# Fitting a helical minibinder to glycine cleavage system H protein

How does a small helical protein grip a surface where greasy side chains lie beside charged ones? Our site on glycine cleavage system H protein mixes valines, a tyrosine and a proline with acidic residues and backbone polar groups. Covering the nonpolar parts is generally favorable, but any polar group that loses its water needs a new partner.

The target sequence is: MARVNLFFSKDHEWLRVEGDIAVVGITDYAQHELGDVVYVDLPPVGKELKKGDSGANIESVKAVSDVYAPVSGKIVEVNQNLSNTPVLINQEPFAAGWIFKISMTQTSELQELMDEKKYDEYLKGIAGE

We start from this 63-residue minibinder: SDDEVERFFREFLRALRRARGNPARLFRVLVRFYRRARENFPGNPRAIRRLRRLFIRAYEELR

The two are predicted to dock like this:
């Protein structure tokens, strides 16, 4: 599988870089921990976020969790399919379950994120605890 | 209003009963009514908490 500039945060967001745009969702680990998603509070297009701001909110059967912006930027698109079919986050977290797209304003912030190998190691560390 | 909230929950529970025995239908009912509650009662956290309790109870009966 070709690398598509996939990055991960410690809060279990993934980020795929497509030019100046970052596509954001939550990881397979995160969706498993949340359980079946029933509602997604999507941000308005045009909202400006700094790294670490809450961009969206996910409500599952068992929990409510923020989706934090892994990088600073402006929301340019949201996944409207999640309004009727929020379980796409559980079924296809890296594909149809994407949540929002950010036009990045500070691409140097990508250096603070983990690649897939580092994220897998990070997961092993928290699973041992 | 309180009357609107109580009518909503009567409708919700009736829909849950009709979907009993069919997990996929039950989950779709739960998602649909959750969205309606968030849209119709955004300033009523008690209604949202009540919805979540009933939602979780109905969901756990599937397991």
């Amino acid at each position: 599988m070709a690398r598509v500039n996939l990055f991960f945060s410690k809060d279990h967001e993934w980020l795929r870089v497509e030019g100046d745009i970052a596509v954001v969702g939550i990881t397979d680990y995160a969706q498993h921990e949340l359980g079946d998603v029933v509602y997604v509070d999507l941000p308005p297009v045009g909202k400006e976020l700094k790294k670490g701001d809450s961009g969206a909110n996910i409500e599952s059967v068992k929990a409510v969790s923020d989706v934090y912006a892994p990088v600073s930027g402006k929301i340019v698109e949201v996944n409207q399919n999640l309004s009727n079919t929020p379980v796409l986050i559980n079924q296809e977290p890296f594909a149809a379950g994407w949540i929002f797209k950010i036009s990045m304003t500070q691409t140097s912030e990508l250096q603070e994120l983990m690649d897939e190998k580092k994220y897998d190691e990070y997961l092993k560390g928290i699973a041992g605890e | 209003s309180d009357d609107e909230v109580e009518r909503f929950f009567r409708e919700f529970l009736r829909a849950l009963r009709r979907a009993r025995g069919n997990p996929a239908r039950l989950f779709r009912v739960l998602v649909r009514f959750y969205r309606r509650a968030r849209e119709n009662f955004p300033g009523n956290p008690r209604a949202i908490r009540r919805l979540r309790r009933l939602f979780i109870r109905a969901y756990e009966e599937l397991r």

All structures and binding effects here are computed estimates that experiments would have to confirm.

At the outset, binder helix 2 lays F27, V31 and Y34 around target V38. Binder R35 reaches target S83 and N84, while binder Y34 and R38 both meet target Y39 and E59. From helix 3, R52, F55 and I56 gather around target V61, in a loop. Each variant is built from, and compared with, the best design so far, which we call the reference. Mutations always refer to the binder.

## R38V

We begin with R38V in helix 2, and the modelled interface deteriorates. The arginine lies against target Y39 and forms a salt bridge with target E59. With valine, the binder cannot be placed reliably. Losing the charge pair is a plausible cause, and the starting design remains the reference.

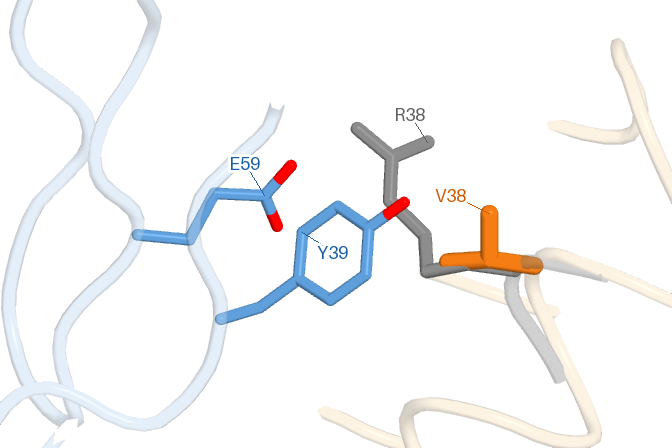
R38V is laid onto the earlier design's pose near target Y39 and E59, with the old side chain gray, the new one orange and target residues blue. Only one of the repeated predictions is pictured each time, with dashes for its possible hydrogen bonds; a bond that most other predictions lack is treated as absent in the text.

## V31T

V31T, also in helix 2, is expected to hurt. The valine nestles against target V38 and P86, whereas the threonine variant has no dependable binding geometry. Threonine has nearly the same shape but trades a methyl for a hydroxyl, so this nonpolar patch probably disfavors the added polarity.

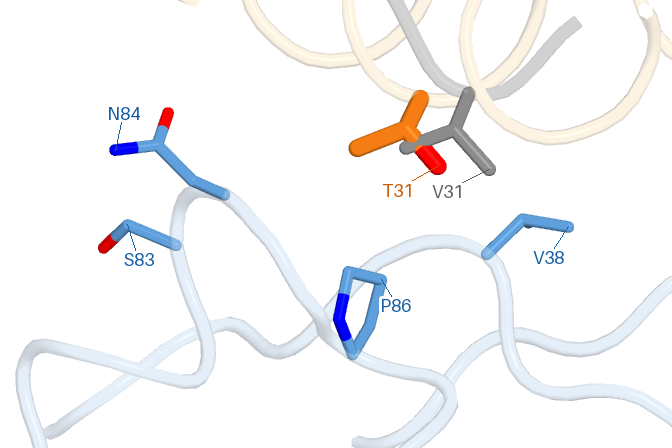
V31T is shown with target V38, S83, N84 and P86.

## R35H

One turn along, R35H is predicted to be damaging. Arginine hydrogen-bonds to target N84 and the backbone of target S83. The shorter, stiffer histidine may be unable to reproduce this, although the variant's placement is too uncertain to tell.

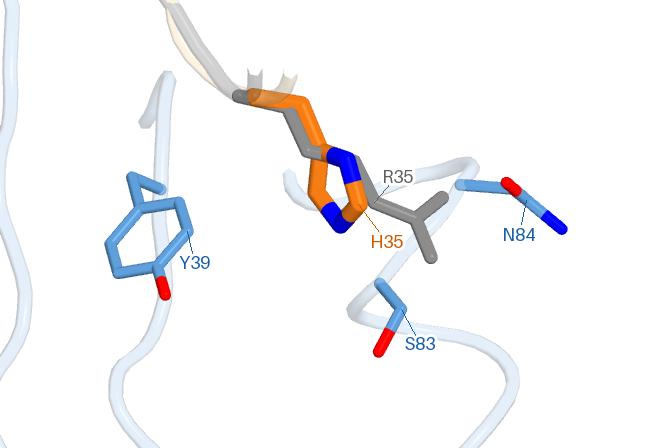
R35H appears beside target Y39, S83 and N84.

## Y34M/E60L

With Y34M/E60L, the modelled interface improves, and this becomes the reference. Methionine keeps the tyrosine's contacts with target V38, Y39 and E59 but gives up its hydrogen bond to E59. Binder R52 gains a salt bridge to that glutamate and loses a hydrogen bond to the backbone of target V61. Position 60, in helix 3, makes no lasting contact before or after. The new charge pair may explain the gain, but we cannot credit either mutation alone.

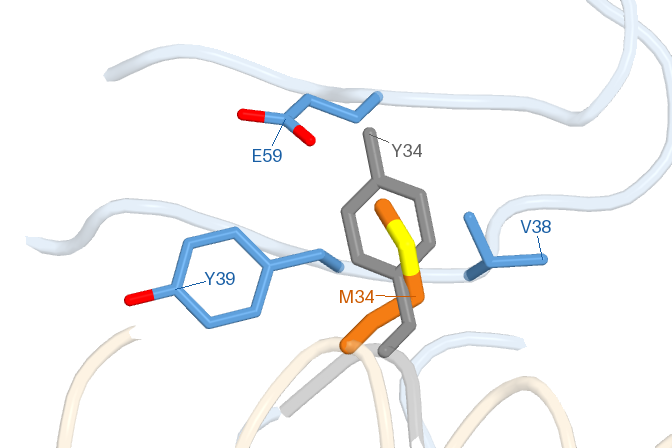
Y34M is shown among target V38, Y39 and E59.

## R38V on the Y34M/E60L background

On this reference, R38V is expected to hurt. Valine still touches target Y39, and binder R52 now does too, but the salt bridge from position 38 to target E59 is gone. In this setting, nonpolar contact apparently does not make up for it.

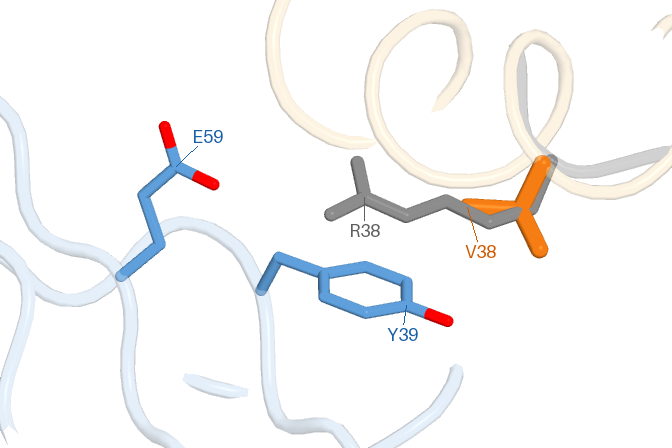
R38V is drawn with target Y39 and E59.

## I56S

I56S, in helix 3, makes the modelled interface deteriorate sharply. Isoleucine rests against target V61, and with serine no reliable complex emerges. A small polar side chain presumably cannot supply the hydrophobic cover that suits this loop valine.

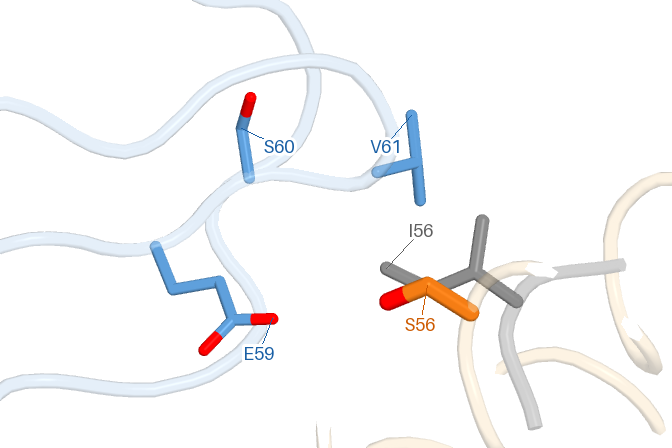
I56S appears with target E59, S60 and V61.

## R35N

The prediction for R35N is that it is damaging. In the reference, arginine hydrogen-bonds to target N84, while asparagine bonds to the backbone of target S83 instead. The exchange seems unequal, perhaps because arginine's reach or charge also matters.

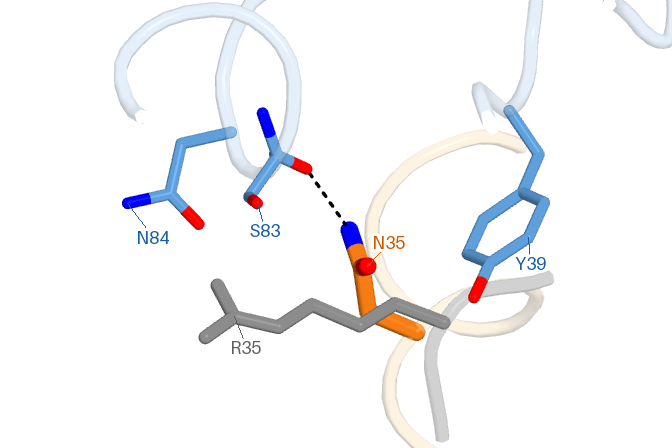
R35N is shown near target Y39, S83 and N84.

## V31A/R35I/R38S/Y59L

Together, V31A/R35I/R38S/Y59L are expected to hurt badly. They replace the binder's valine against target V38 and P86, its arginines bonded to target N84 and E59, and a helix 3 tyrosine that grazes target V61. The resulting arrangement is uncertain, and we cannot divide the blame among the mutations.

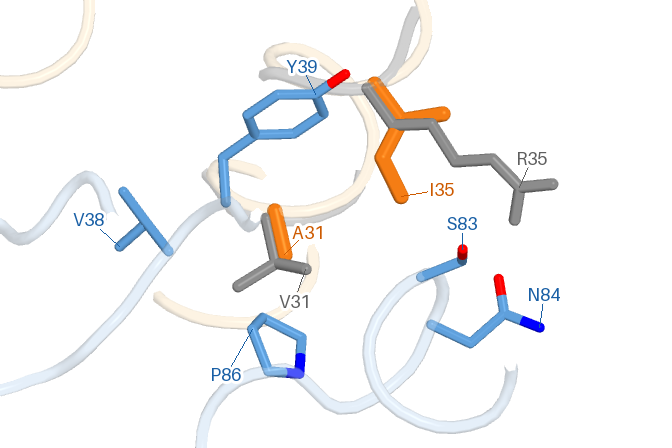
V31A and R35I are laid onto the earlier design's pose, with target V38, Y39, S83, N84 and P86.

## F27L/R38Y

The modelled interface deteriorates with F27L/R38Y. At binder position 27, leucine keeps contact with target D36 but exchanges target V38 for V87. At position 38, tyrosine lies against target Y39 and E59, offering E59 a hydrogen bond in place of a salt bridge. Either the smaller hydrophobe or the lost charge could be responsible.

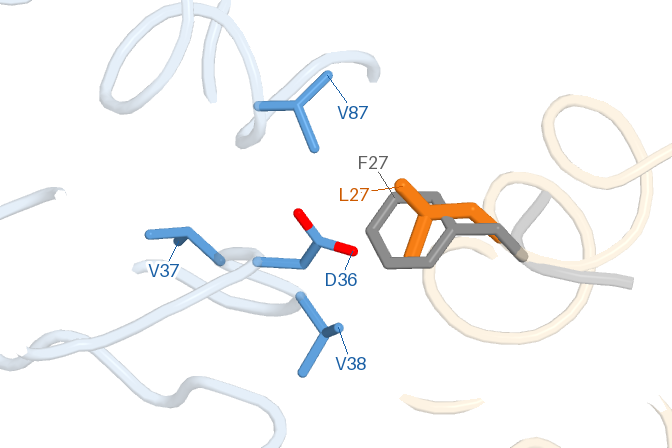
F27L is drawn with target D36, V37, V38 and V87.

## F27L/R52K

F27L/R52K is predicted to be severely damaging. Where phenylalanine sits against target D36 and V38, leucine only brushes those residues and V87. Lysine preserves the salt bridge from position 52 to target E59, but binder R38 switches from that glutamate to target D41. Looser packing and rearranged charge pairs may both contribute.

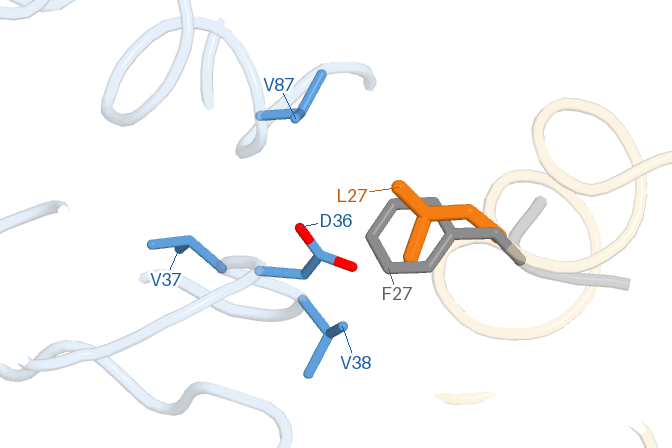
F27L, from the F27L/R52K variant, appears beside target D36, V37, V38 and V87.

## R35M

R35M is expected to hurt a great deal. Methionine is long and flexible but cannot donate arginine's hydrogen bond to target N84, and the binder finds no well-defined position. Alongside histidine and asparagine, this suggests that the site favors length combined with a charged hydrogen-bond donor.

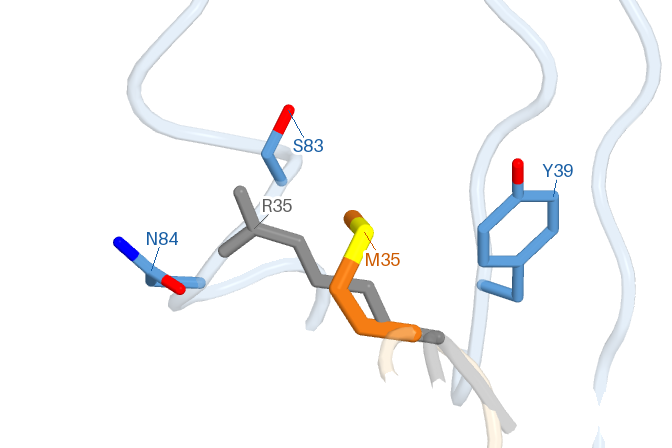
R35M is shown with target Y39, S83 and N84.

## M34L/I56V

Under M34L/I56V, the modelled interface deteriorates greatly. Methionine had fitted against target V38, Y39 and E59, and isoleucine against target V61, but the new contacts cannot be assigned with confidence. Both replacements are hydrophobic, so shape is the likely issue: leucine branches where methionine does not, and valine is a carbon smaller than isoleucine.

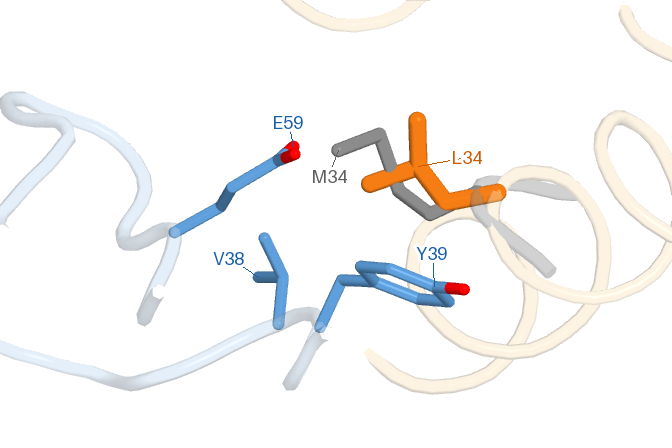
M34L is drawn among target V38, Y39 and E59.

## M34F

M34F is predicted to be advantageous, and we carry it forward. Phenylalanine keeps contact with target V38 and Y39, while methionine's contact with target E59 is not seen in this comparison. No new partner explains the gain, though a broad, rigid ring may fit this strand surface well.

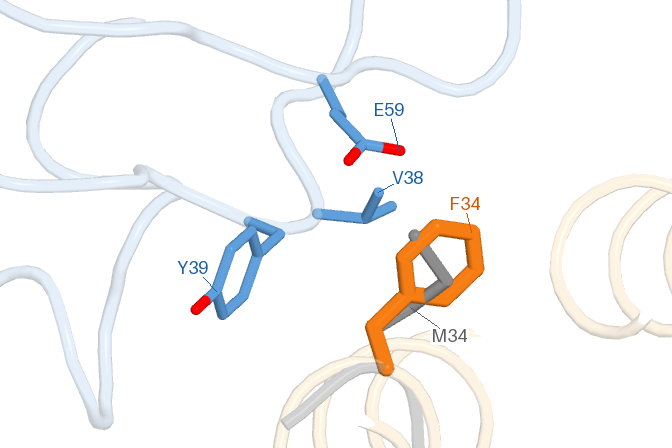
M34F appears with target V38, Y39 and E59.

## A37R

With A37R in helix 2, the modelled interface improves greatly, giving a new reference. Alanine has no consistent contact with the target, whereas arginine reaches target E59 and forms a salt bridge. The likely benefit is an added charge pair from a previously unused position.

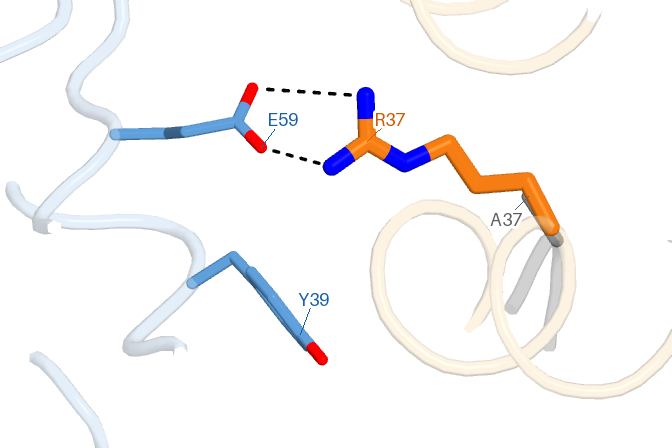
A37R is shown beside target Y39 and E59.

## F34M/R37S/R38V/Y59F

The combination F34M/R37S/R38V/Y59F is predicted to be highly damaging. In the reference, binder R37 pairs with target E59, and binder R38 with target D41 and E59. Both charges disappear, the side chains facing target V38 and V61 change too, and no trustworthy placement results. Losing both arginines is the leading suspect, though this variant does not isolate it.

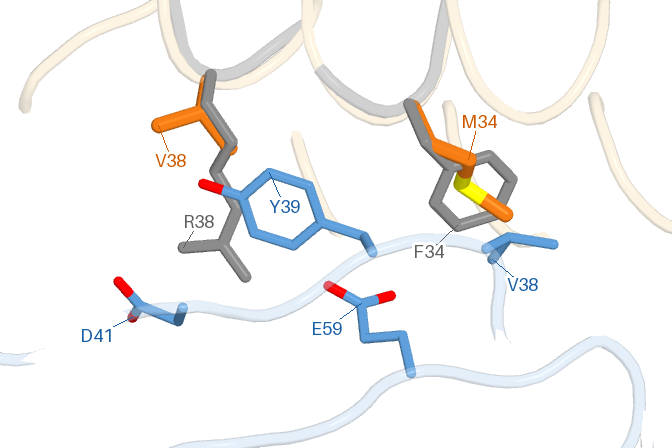
F34M and R38V are laid onto the earlier design's pose, with target V38, Y39, D41 and E59.

## R37E/R38E/I56P/L60Y

We expect R37E/R38E/I56P/L60Y to hurt severely. Glutamates replace the arginines facing target D41 and E59, inviting repulsion. Proline replaces the isoleucine against target V61 and may distort helix 3, while tyrosine enlarges a leucine that skims the same valine. With no reliable model of the complex, these remain possible causes.

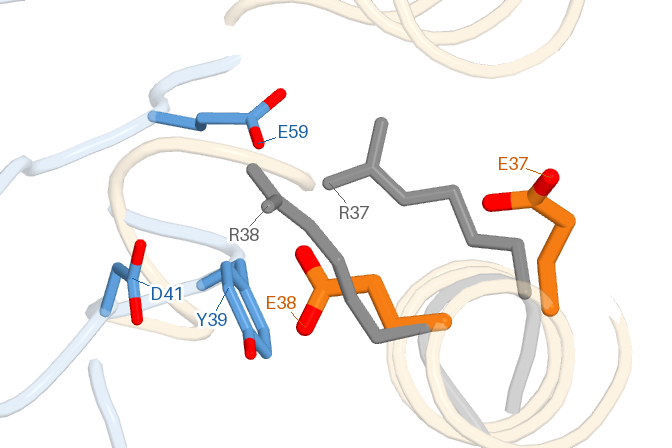
R37E and R38E are laid onto the earlier design's pose, near target Y39, D41 and E59.

## F34M

On its own, F34M is predicted to be tolerated, with essentially no change, so the reference keeps phenylalanine. Both side chains contact target V38, Y39 and E59, and in the variant binder L60 settles against target V61. Phenylalanine's earlier edge thus seems to depend on its surroundings, which now include binder R37.

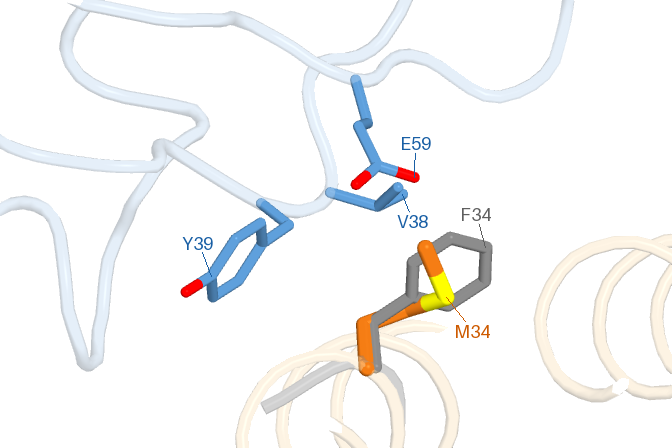
F34M is drawn with target V38, Y39 and E59.

## A15E/P23D/R25A/R38V

A15E/P23D/R25A/R38V is expected to help, and all these mutations enter the reference. Binder position 15 in helix 1 and positions 23 and 25 in helix 2 make no persistent target contact before or after. The new valine stays against target Y39 but gives up the salt bridges to target D41 and E59.

These contacts do not explain the gain. Binder R37 may now make R38 dispensable, and the other mutations may act through the binder's fold or overall charge, but their effects are not separated.

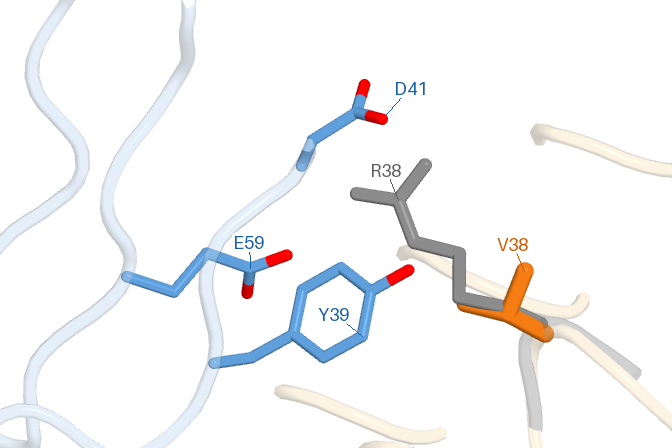
R38V appears with target Y39, D41 and E59.

## F34Y

With F34Y, the modelled interface deteriorates steeply, and phenylalanine stays. The ring still meets target V38, Y39 and E59, but binder R52 loses its salt bridge to target E59 and its hydrogen bond to the backbone of target S60. The added hydroxyl may interfere with that arginine's approach, which would fit the bridge appearing when Y34M/E60L removes the original tyrosine.

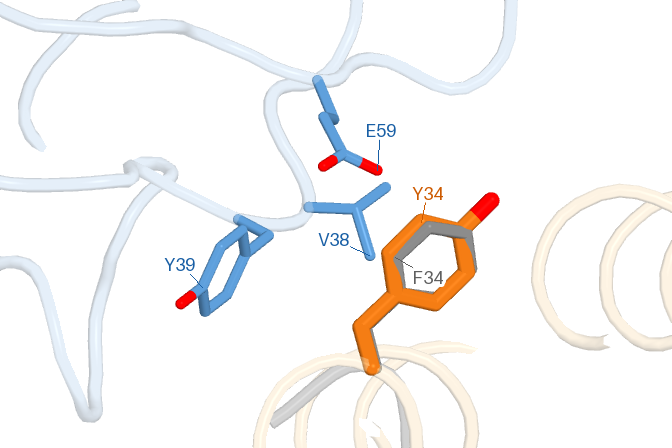
F34Y is shown among target V38, Y39 and E59.

## A15E/P23D/R25A/Y34F/A37R/R38V/E60L

The best design overall carries A15E/P23D/R25A/Y34F/A37R/R38V/E60L. Its modelled interface improves greatly on the start and is predicted with confidence.

Its sequence is: SDDEVERFFREFLRELRRARGNDAALFRVLVRFFRRRVENFPGNPRAIRRLRRLFIRAYLELR

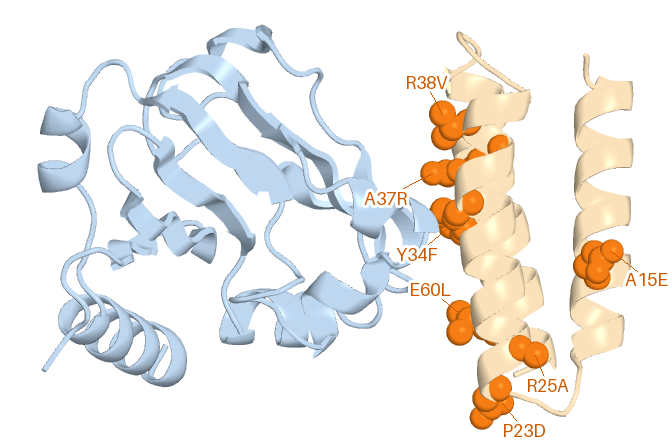
The whole final complex shows the target in pale blue and the binder in pale orange, with side chains that differ from the start as orange spheres.

## What this target wants from a binder

The predictions favor a hydrophobic face on helix 2, with binder F27, L30, V31 and F34 around target V38, together with I56 from helix 3 against target V61. Polar replacements at 31 and 56 are expected to hurt. Position 34 suits phenylalanine or methionine, while tyrosine is best avoided. Even conservative changes such as F27L, M34L and I56V deserve caution, although they appear only in combinations.

Beside that face, the predictions favor arginines: binder R35 for a hydrogen bond to target N84, and binder R37 and R52 for salt bridges to target E59. Binder position 38 covers target Y39, and valine succeeds there only in a design with R37 and other changes. Without R37, arginine is preferred. What the models disfavor is stripping or reversing the positive charge at 37 and 38 together, at least in the combinations tried, and giving up either the arginine at 35 or the close nonpolar fit around the target's valines.